A tryptophan is the only aromatic residue in this site on an HTH hxlR-type domain-containing protein. The rest is a largely helical surface that mixes aliphatic side chains with charged ones, most of them acidic.

Target: MAMLSHMPRRSYDQYCAVARALDAVGERWSLLIVRELLDGPRRYTDLHADLPGVSTDILATRLKQLEGEGVVERRKLERPANAVVYQLTERGLRLRRVVDALGAWGLDDLGEPRPTDAVREHWVTGGPSVAPTG

Starting nanobody: QVQLQESGGGLVQAGGSLRLSCAASGNTSSIFLYGWYRQAPGKEREFVASILTKGGAVYADSVKGRFTISRDNAKNTVYLQMNSLKPEDTAVYYCAVKDLKRGDYFSGFDYWGQGTQVTVSS

Predicted complex (target, then binder):
């Protein structure tokens, strides 16, 4: 069998619900992408702006992987907007409790903002990232 | 249940200062974040500042350098020191908290105060 015909999905191959979850969302950036979609659909450029440090190639790859796992979906907005947005599926929305648990667990390590930290209001306060404006 | 009581609002001239306080009572042991929001007439509620009970503070751009949030964990109290006040700061100021026992780290704030009026005259 030629190795090039093999495009393996990444799997721990463990009969364990945690391992299955990590097969789906355990890649670097994946759960941070979920974090940014918790409050509704986002355009690619807005999503990229709130994931500082991610390359466009990595973000595109992670979004495709999350679509393939049924966590994220693309939706094309009707004219005149003609924009593509990403949003969580029903399965993806169930990851809210996972992201909340990670935040609760990570809180002890947060400390004071470092000079090199990016900061976004919604990373601390939760809820919508921007006050509603017309 | 957590109850929040704001105090320290009032009328002040532009350039002046006020210090708001917010005391939390009830089941306060798992509060991890205090926040201040404000709402001017005809406008939507907007974020002012927040502080972690075991960490740092975040400020809205419109108040950086003028407002300082602080906390006294022993008293379950958060403060907002407002300096160099402008008429644009006129609003009802609301205290809010997030409570870790509900597992809602990325949810909005769990409990809100009734607000205290700040009026800045020219």
């Amino acid at each position: 069998m030629a190795m090039l015909s093999h495009m393996p999905r990444r799997s721990y191959d463990q009969y364990c619900a945690v391992a299955r979850a990590l097969d789906a969302v355990g890649e670097r950036w994946s759960l941070l992408i979920v974090r940014e979609l918790l409050d509704g659909p986002r355009r690619y450029t807005d999503l990229h702006a709130d994931l500082p440090g991610v390359s466009t190639d990595i973000l595109a790859t992670r979004l495709k992987q999350l679509e393939g796992e049924g966590v994220v979906e693309r939706r094309k907005l009707e004219r005149p907007a003609n924009a593509v947005v990403y949003q969580l599926t029903e399965r993806g929305l169930r990851l809210r409790r996972v992201v909340d648990a990670l935040g609760a667990w990570g809180l002890d390590d947060l400390g004071e903002p470092r000079p090199t930290d990016a900061v976004r209001e919604h990373w601390v306060t939760g809820g919508p990232s921007v006050a509603p404006t017309g | 249940q957590v109850q929040l009581q704001e105090s320290g609002g009032g009328l002040v001239q532009a350039g002046g200062s006020l210090r708001l306080s917010c005391a939390a009572s009830g089941n306060t042991s798992s509060i991890f974040l205090y926040g201040w929001y404000r709402q001017a007439p005809g406008k939507e509620r907007e974020f002012v500042a927040s502080i972690l009970t075991k960490g740092g503070a975040v400020y809205a751009d419109s108040v950086k350098g003028r407002f300082t949030i602080s906390r006294d964990n022993a008293k379950n109290t958060v403060y907002l020191q407002m300096n160099s006040l402008k008429p644009e700061d006129t609003a009802v100021y609301y205290c809010a908290v997030k409570d870790l026992k509900r597992g809602d780290y990325f949810s909005g704030f769990d409990y809100w105060g009734q607000g205290t009026q700040v009026t800045v005259s020219s």

Numbering runs sequentially along each chain and follows no antibody scheme. Nothing here was made or assayed: every structure and every effect on binding is a prediction. Each mutant is built from, and compared with, the incumbent, the best design so far.

## F106Y

What happens when the binder's Phe106, in CDR3, gains a hydroxyl through F106Y? The prediction is essentially unchanged.

Phe106 lies against the target's Arg35, Leu38, Val99 and Asp100, while its backbone hydrogen-bonds to Asp100 and Gly127. Tyrosine keeps most of this, exchanging Val99 for Gly126. The hydroxyl finds no hydrogen-bond partner on the target, which may be why it adds nothing. Phe106 stays.

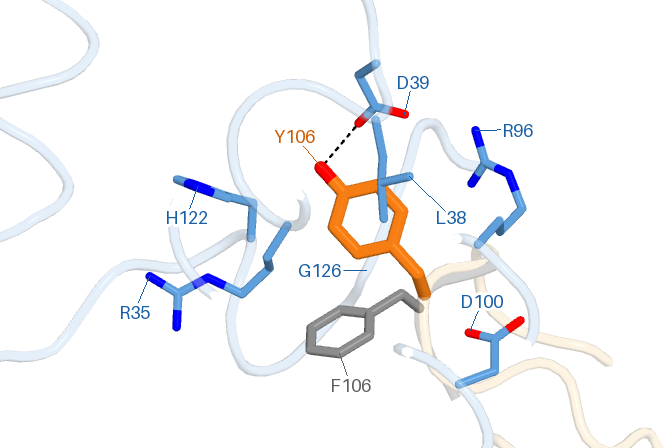
F106Y near the target's Arg35, Leu38 and Asp100, with the old side chain gray, the new one orange and target residues blue. These views use one predicted model apiece and draw its polar contacts as dashes; the text goes by what most predictions agree on, which may be fewer bonds.

## F106I

How does a branched aliphatic side chain, F106I, compare at the same position? The calculation finds little to choose between them.

Isoleucine leaves the target's Arg35 and Leu38 and rests on Arg96, Val99 and Asp100, with both backbone hydrogen bonds intact. The binder's neighboring Tyr105 loses its side-chain contact with Asp100. The ring appears dispensable, but the exchange is an even one and the starting design remains the incumbent.

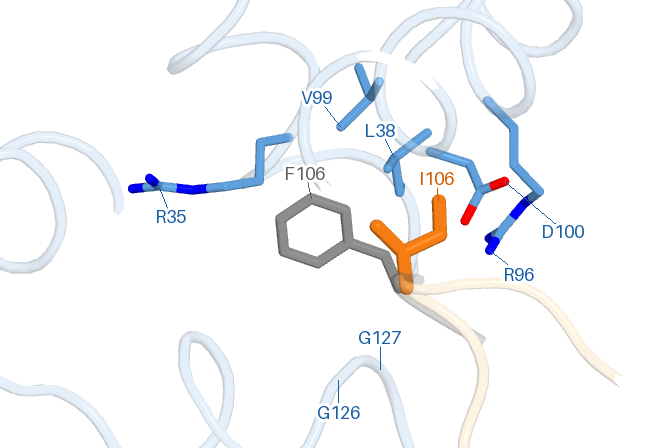
F106I with the target's Arg35, Leu38, Arg96, Val99 and Asp100.

## D104G

What is the effect of D104G, which removes a CDR3 side chain? The mutant comes out ahead in the prediction.

The binder's Asp104 sits close to the target's Asp100, placing two negative charges together. Glycine only grazes that residue. Relief of repulsion is the likely gain, although glycine's backbone freedom could also help. D104G is carried forward.

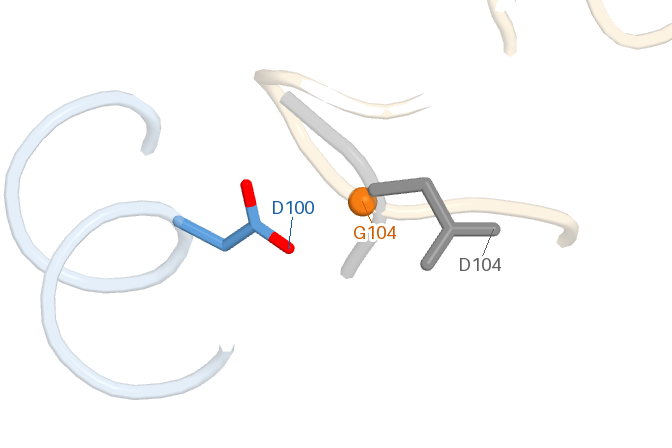
D104G beside the target's Asp100.

## K98H

How does the binder respond to K98H in CDR3? This mutation is disfavored by the calculation.

Lys98 lies along the target's Thr125 and hydrogen-bonds to the backbone of Val124 and Thr125. Histidine, shorter and mostly uncharged, merely brushes Thr125 and Gly126. The binder's Leu33 also loses the target's Val124, and its Phe106 loses Trp123. A new backbone bond from the binder's Gly108 to Gly126 does not compensate. Lysine's reach seems to matter, and it is kept.

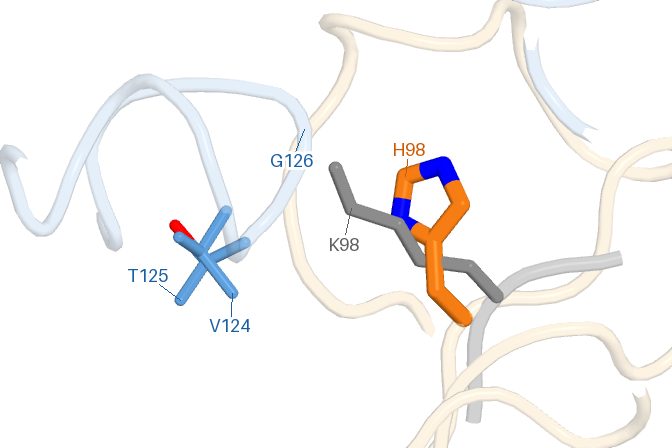
K98H with the target's Val124, Thr125 and Gly126.

## G56R

What follows from placing arginine in CDR2 with G56R? The mutant falls behind in the prediction.

Gly56 makes a backbone-to-backbone hydrogen bond with Gly111 in a target loop. Arginine gives this up for contact with Pro113, while the binder's Leu52 and Val58 lose the target's Leu110 and Val119, respectively. Glycine probably permits a close approach that a large side chain disturbs. The incumbent stands.

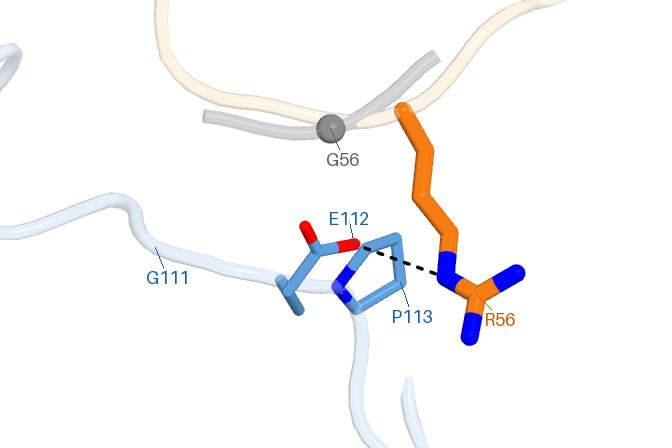
G56R by the target's Gly111, Glu112 and Pro113.

## F106L

With Gly104 in place, how does F106L fare? The calculation favors it.

In the incumbent, Phe106 touches the target's Arg35, Val99, Asp100 and Trp123. Leucine settles against Arg96, Val99 and Asp100, keeps the backbone bond to Asp100 and regains the one to Gly127. The binder's Tyr105 trades side-chain contact with Asp100 for the target's Ala104 and Leu107, and its Trp112 bonds to the backbone of Val130.

Isoleucine reached the same residues without benefit, so the advantage may lie in how leucine lets Tyr105 sit, though the two were tried in different backgrounds. The incumbent becomes D104G/F106L.

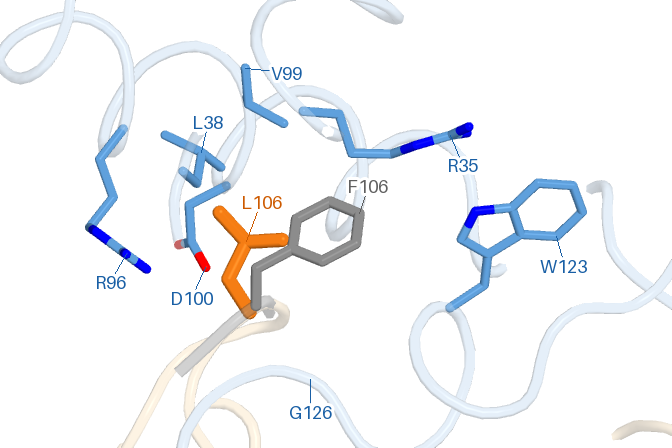
F106L with the target's Arg35, Arg96, Val99, Asp100 and Trp123.

## Y105H

What does a smaller, more polar ring in CDR3, Y105H, do? It puts the mutant far behind in the prediction.

Tyr105 covers the target's Gly103, Ala104 and Leu107. Histidine keeps the backbone bond to Asp100 but misses Ala104. The losses spread: the binder's Lys98 lets go of Val124 and Thr125, and its Leu106 of Arg96. The small glycine and alanine leave a shallow helical face that a broad ring probably covers better. Tyr105 is retained.

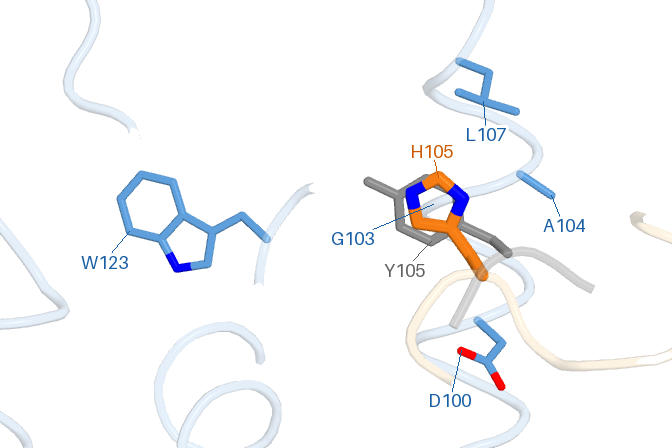
Y105H over the target's Asp100, Gly103, Ala104 and Leu107.

## G108H

What comes of adding a side chain to CDR3 with G108H? The calculation disfavors the mutant.

The binder's Gly108 makes only glancing contact with the target's Thr125, Gly127 and Pro128. Histidine lies along Gly127, Pro128 and Ser129 and hydrogen-bonds to the backbone of the first two. However, the binder's Leu106 loses Arg96 and its own bond to Gly127. The new contacts seem to come at the expense of more useful ones, so glycine stays.

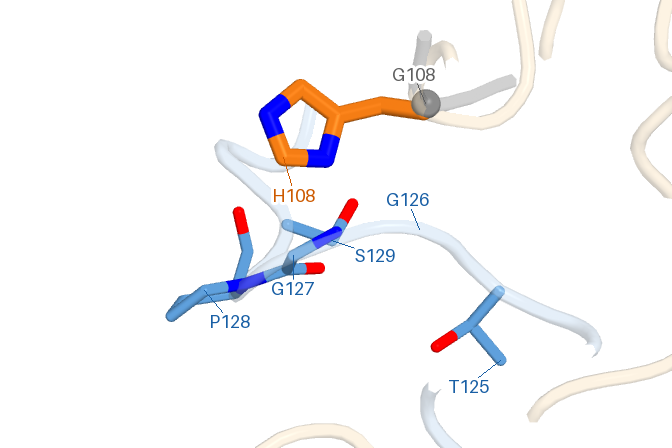
G108H alongside the target's Gly127, Pro128 and Ser129.

## G56R with Leu106

How does G56R behave in the D104G/F106L background? Here it is strongly disfavored by the calculation.

Arginine now forms a salt bridge with the target's Glu112, but again sacrifices the backbone bond to Gly111. The binder's Lys98, Leu106 and Trp112 lose their bonds to the target's Val124, Gly127 and Val130, respectively, while its Tyr105 gains one to Trp123. A charge pair apparently cannot repay the loss of glycine's close fit. The mutation is dropped.

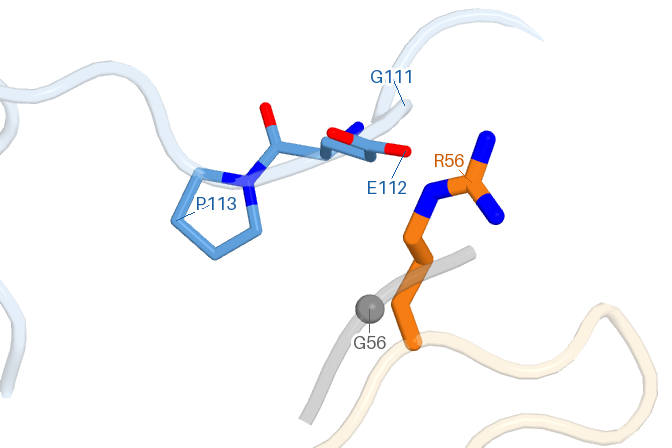
G56R with the target's Gly111, Glu112 and Pro113.

## G108D

What about an acidic residue in CDR3, G108D? This mutant comes out behind in the prediction.

Aspartate replaces glycine's light contacts with one to the target's Val130, a hydrophobic partner ill suited to a carboxylate. The binder's Tyr105 gains a bond to the backbone of Trp123, but its Lys98 loses Val124. As with histidine, Leu106 loses both Arg96 and Gly127, suggesting a shared disturbance of the loop. The incumbent is unchanged.

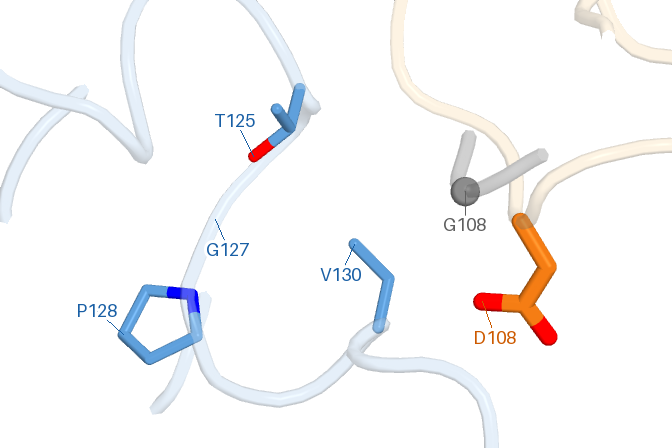
G108D near the target's Gly127, Pro128 and Val130.

## L106Q

What happens when L106Q substitutes a polar side chain of similar size? The mutant lands well behind in the prediction, a large setback.

Glutamine keeps both backbone bonds and adds a hydrogen bond to the backbone of the target's His122. Of leucine's side-chain partners, though, only Val99 remains, and the binder's Tyr105 loses the target's Ala104. Since phenylalanine, tyrosine and isoleucine were all tolerated, this position seems to need substantial nonpolar surface. Leu106 is kept.

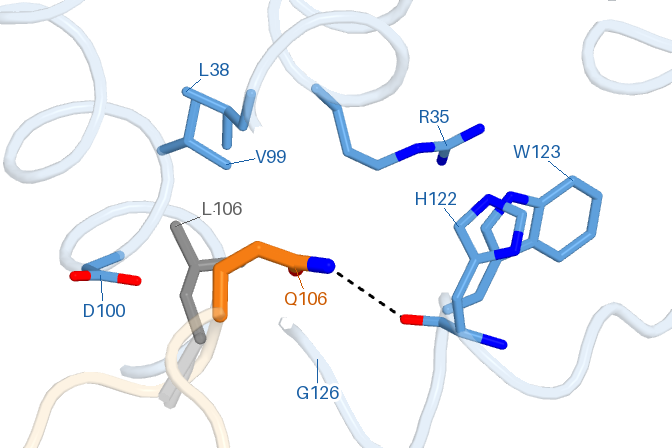
L106Q with the target's Val99, Asp100 and His122.

## F32Y

How is an added hydroxyl received in CDR1, with F32Y? It is disfavored by the calculation.

Both rings touch the target's Leu107, so the differences lie elsewhere. The binder's Tyr105 loses Leu107 and its Lys98 loses the bond to Val124, despite new hydrogen bonds from the binder's Tyr37 to Ser129 and Tyr105 to Trp123. The hydroxyl may unsettle the nonpolar cluster around Leu107. Phe32 remains.

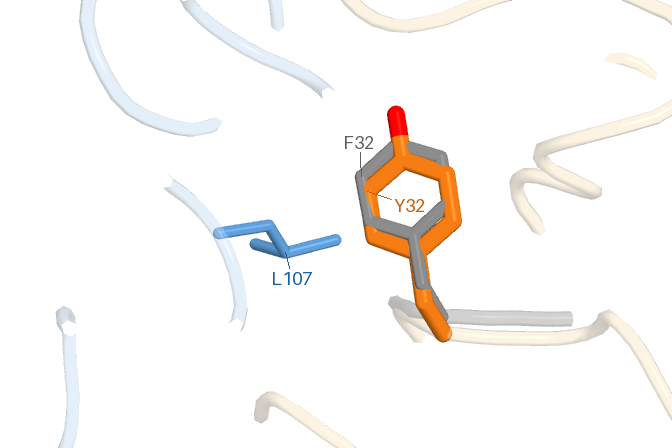
F32Y next to the target's Leu107.

## L52Y

What results from L52Y, which brings an aromatic ring into CDR2? The prediction puts this mutant ahead.

Leu52 touches the target's Leu110, whereas tyrosine spans both Leu107 and Leu110. The binder's Lys54 gains a salt bridge with the target's Asp108, and Tyr105 recovers side-chain contact with Asp100. The binder's Leu106, Phe109 and Trp112 give up Gly127, Thr125 and Val130, respectively. Fuller coverage of the helix plausibly outweighs those losses. The incumbent is now L52Y/D104G/F106L.

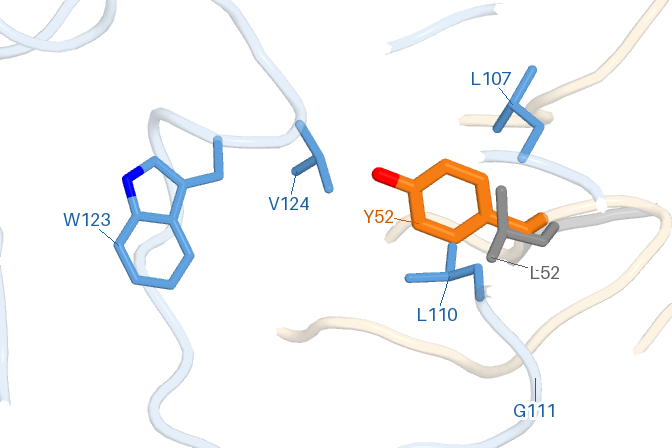
L52Y with the target's Leu107, Leu110, Trp123 and Val124.

## Y52Q

How does an amide compare with that ring, in Y52Q? The mutant trails the incumbent in the prediction.

Glutamine reaches the target's Leu110 but not Leu107, and the binder's Tyr105 loses side-chain contact with Asp100. The binder's Leu106 and Phe109 recover Gly127 and Thr125, yet that is not enough. This supports the inference that spanning both leucines is valuable. Tyr52 stays.

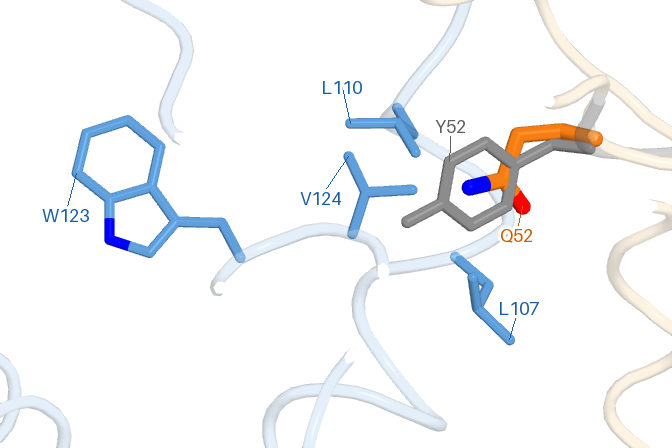
Y52Q with the target's Leu107 and Leu110.

## D110A

What is the effect of removing another CDR3 acid with D110A? The calculation shows no appreciable difference.

Neither the binder's Asp110 nor its replacement has a lasting contact with the target. Unlike the binder's former Asp104, this charge has no evident repulsion to relieve. The mutation is not adopted.

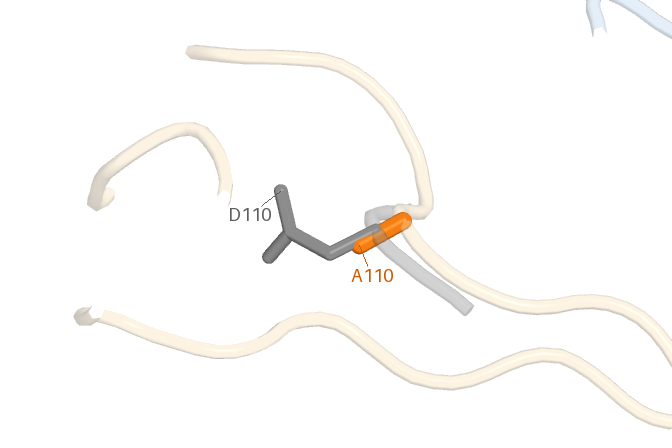
D110A, with no target residue near enough to be drawn.

## F32L

How does CDR1 respond to the aliphatic substitution F32L? The calculation disfavors it by a wide margin.

Leucine still touches the target's Leu107. However, the binder's Leu100 loses the target's Ala104 and Leu107, and its Lys54 loses the salt bridge to Asp108; only Phe109 regains a contact, with Thr125. Taken with F32Y, this suggests that a plain phenyl ring holds neighboring binder residues in position. Phe32 is retained.

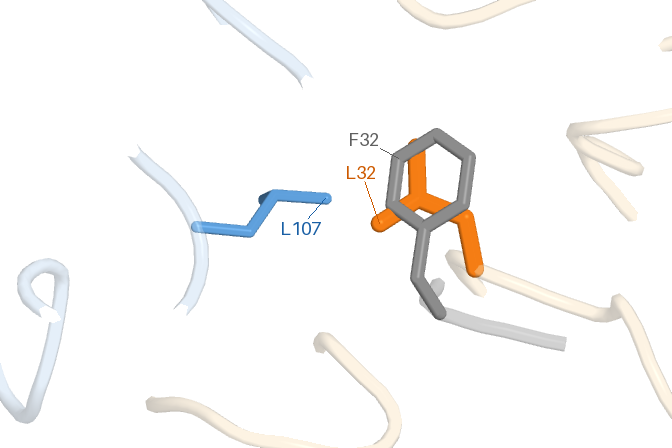
F32L beside the target's Leu107.

## G108R

What does a long, basic side chain in CDR3, G108R, do? The mutant comes out level with the incumbent in the prediction.

The binder's Gly108 now just skims the target's Thr125, and arginine adds a hydrogen bond to the backbone of Pro128 with no losses elsewhere. Its flexibility may make it easier to accommodate than histidine or aspartate. The background also differs, since Leu106 has already lost its Gly127 bond. With no gain, glycine is kept.

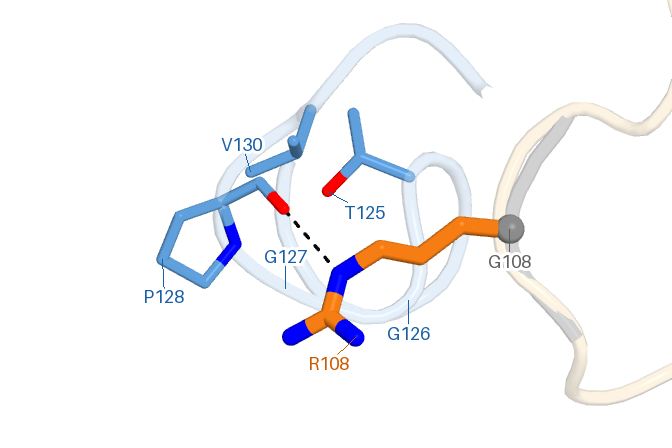
G108R with the target's Thr125, Gly127 and Pro128.

## What the predictions favor

The best design overall is L52Y/D104G/F106L, which comes out far ahead of the start in the prediction and has a confidently modelled interface.

Final nanobody: QVQLQESGGGLVQAGGSLRLSCAASGNTSSIFLYGWYRQAPGKEREFVASIYTKGGAVYADSVKGRFTISRDNAKNTVYLQMNSLKPEDTAVYYCAVKDLKRGGYLSGFDYWGQGTQVTVSS

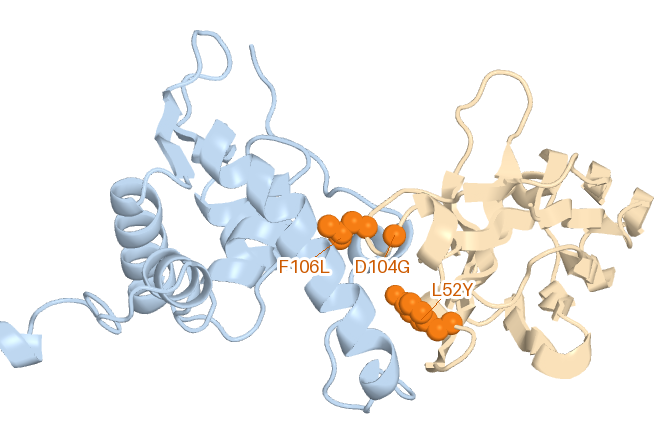
The whole final complex, with the target pale blue, the binder pale orange and the side chains that differ from the start as orange spheres.

The predictions favor broad nonpolar coverage of the target helix running through Gly103, Ala104, Leu107 and Leu110. The binder's Phe32, Tyr52, Leu100 and Tyr105 all converge on Leu107. Of the residues tried, position 32 prefers phenylalanine, and positions 52 and 105 prefer tyrosine.

Around the target's Asp100, the calculation favors backbone hydrogen bonds from binder positions 105 and 106, leucine at 106 against Arg96 and Val99, and glycine over aspartate at 104. The binder's Lys98 supplies a long donor to the backbone of Val124, and its Lys54 pairs with the target's Asp108. The binder's Leu33, Phe47 and Val58, never varied here, cover the target's Val119, Glu121, Val124 and Thr125.

The changes to avoid are an acid facing the target's Asp100, glutamine at binder positions 52 or 106, histidine at 98 or 105, arginine in place of Gly56, and histidine or aspartate in place of Gly108. In these predictions, an extra hydrogen bond or salt bridge does not pay when it disturbs the contacts already in place.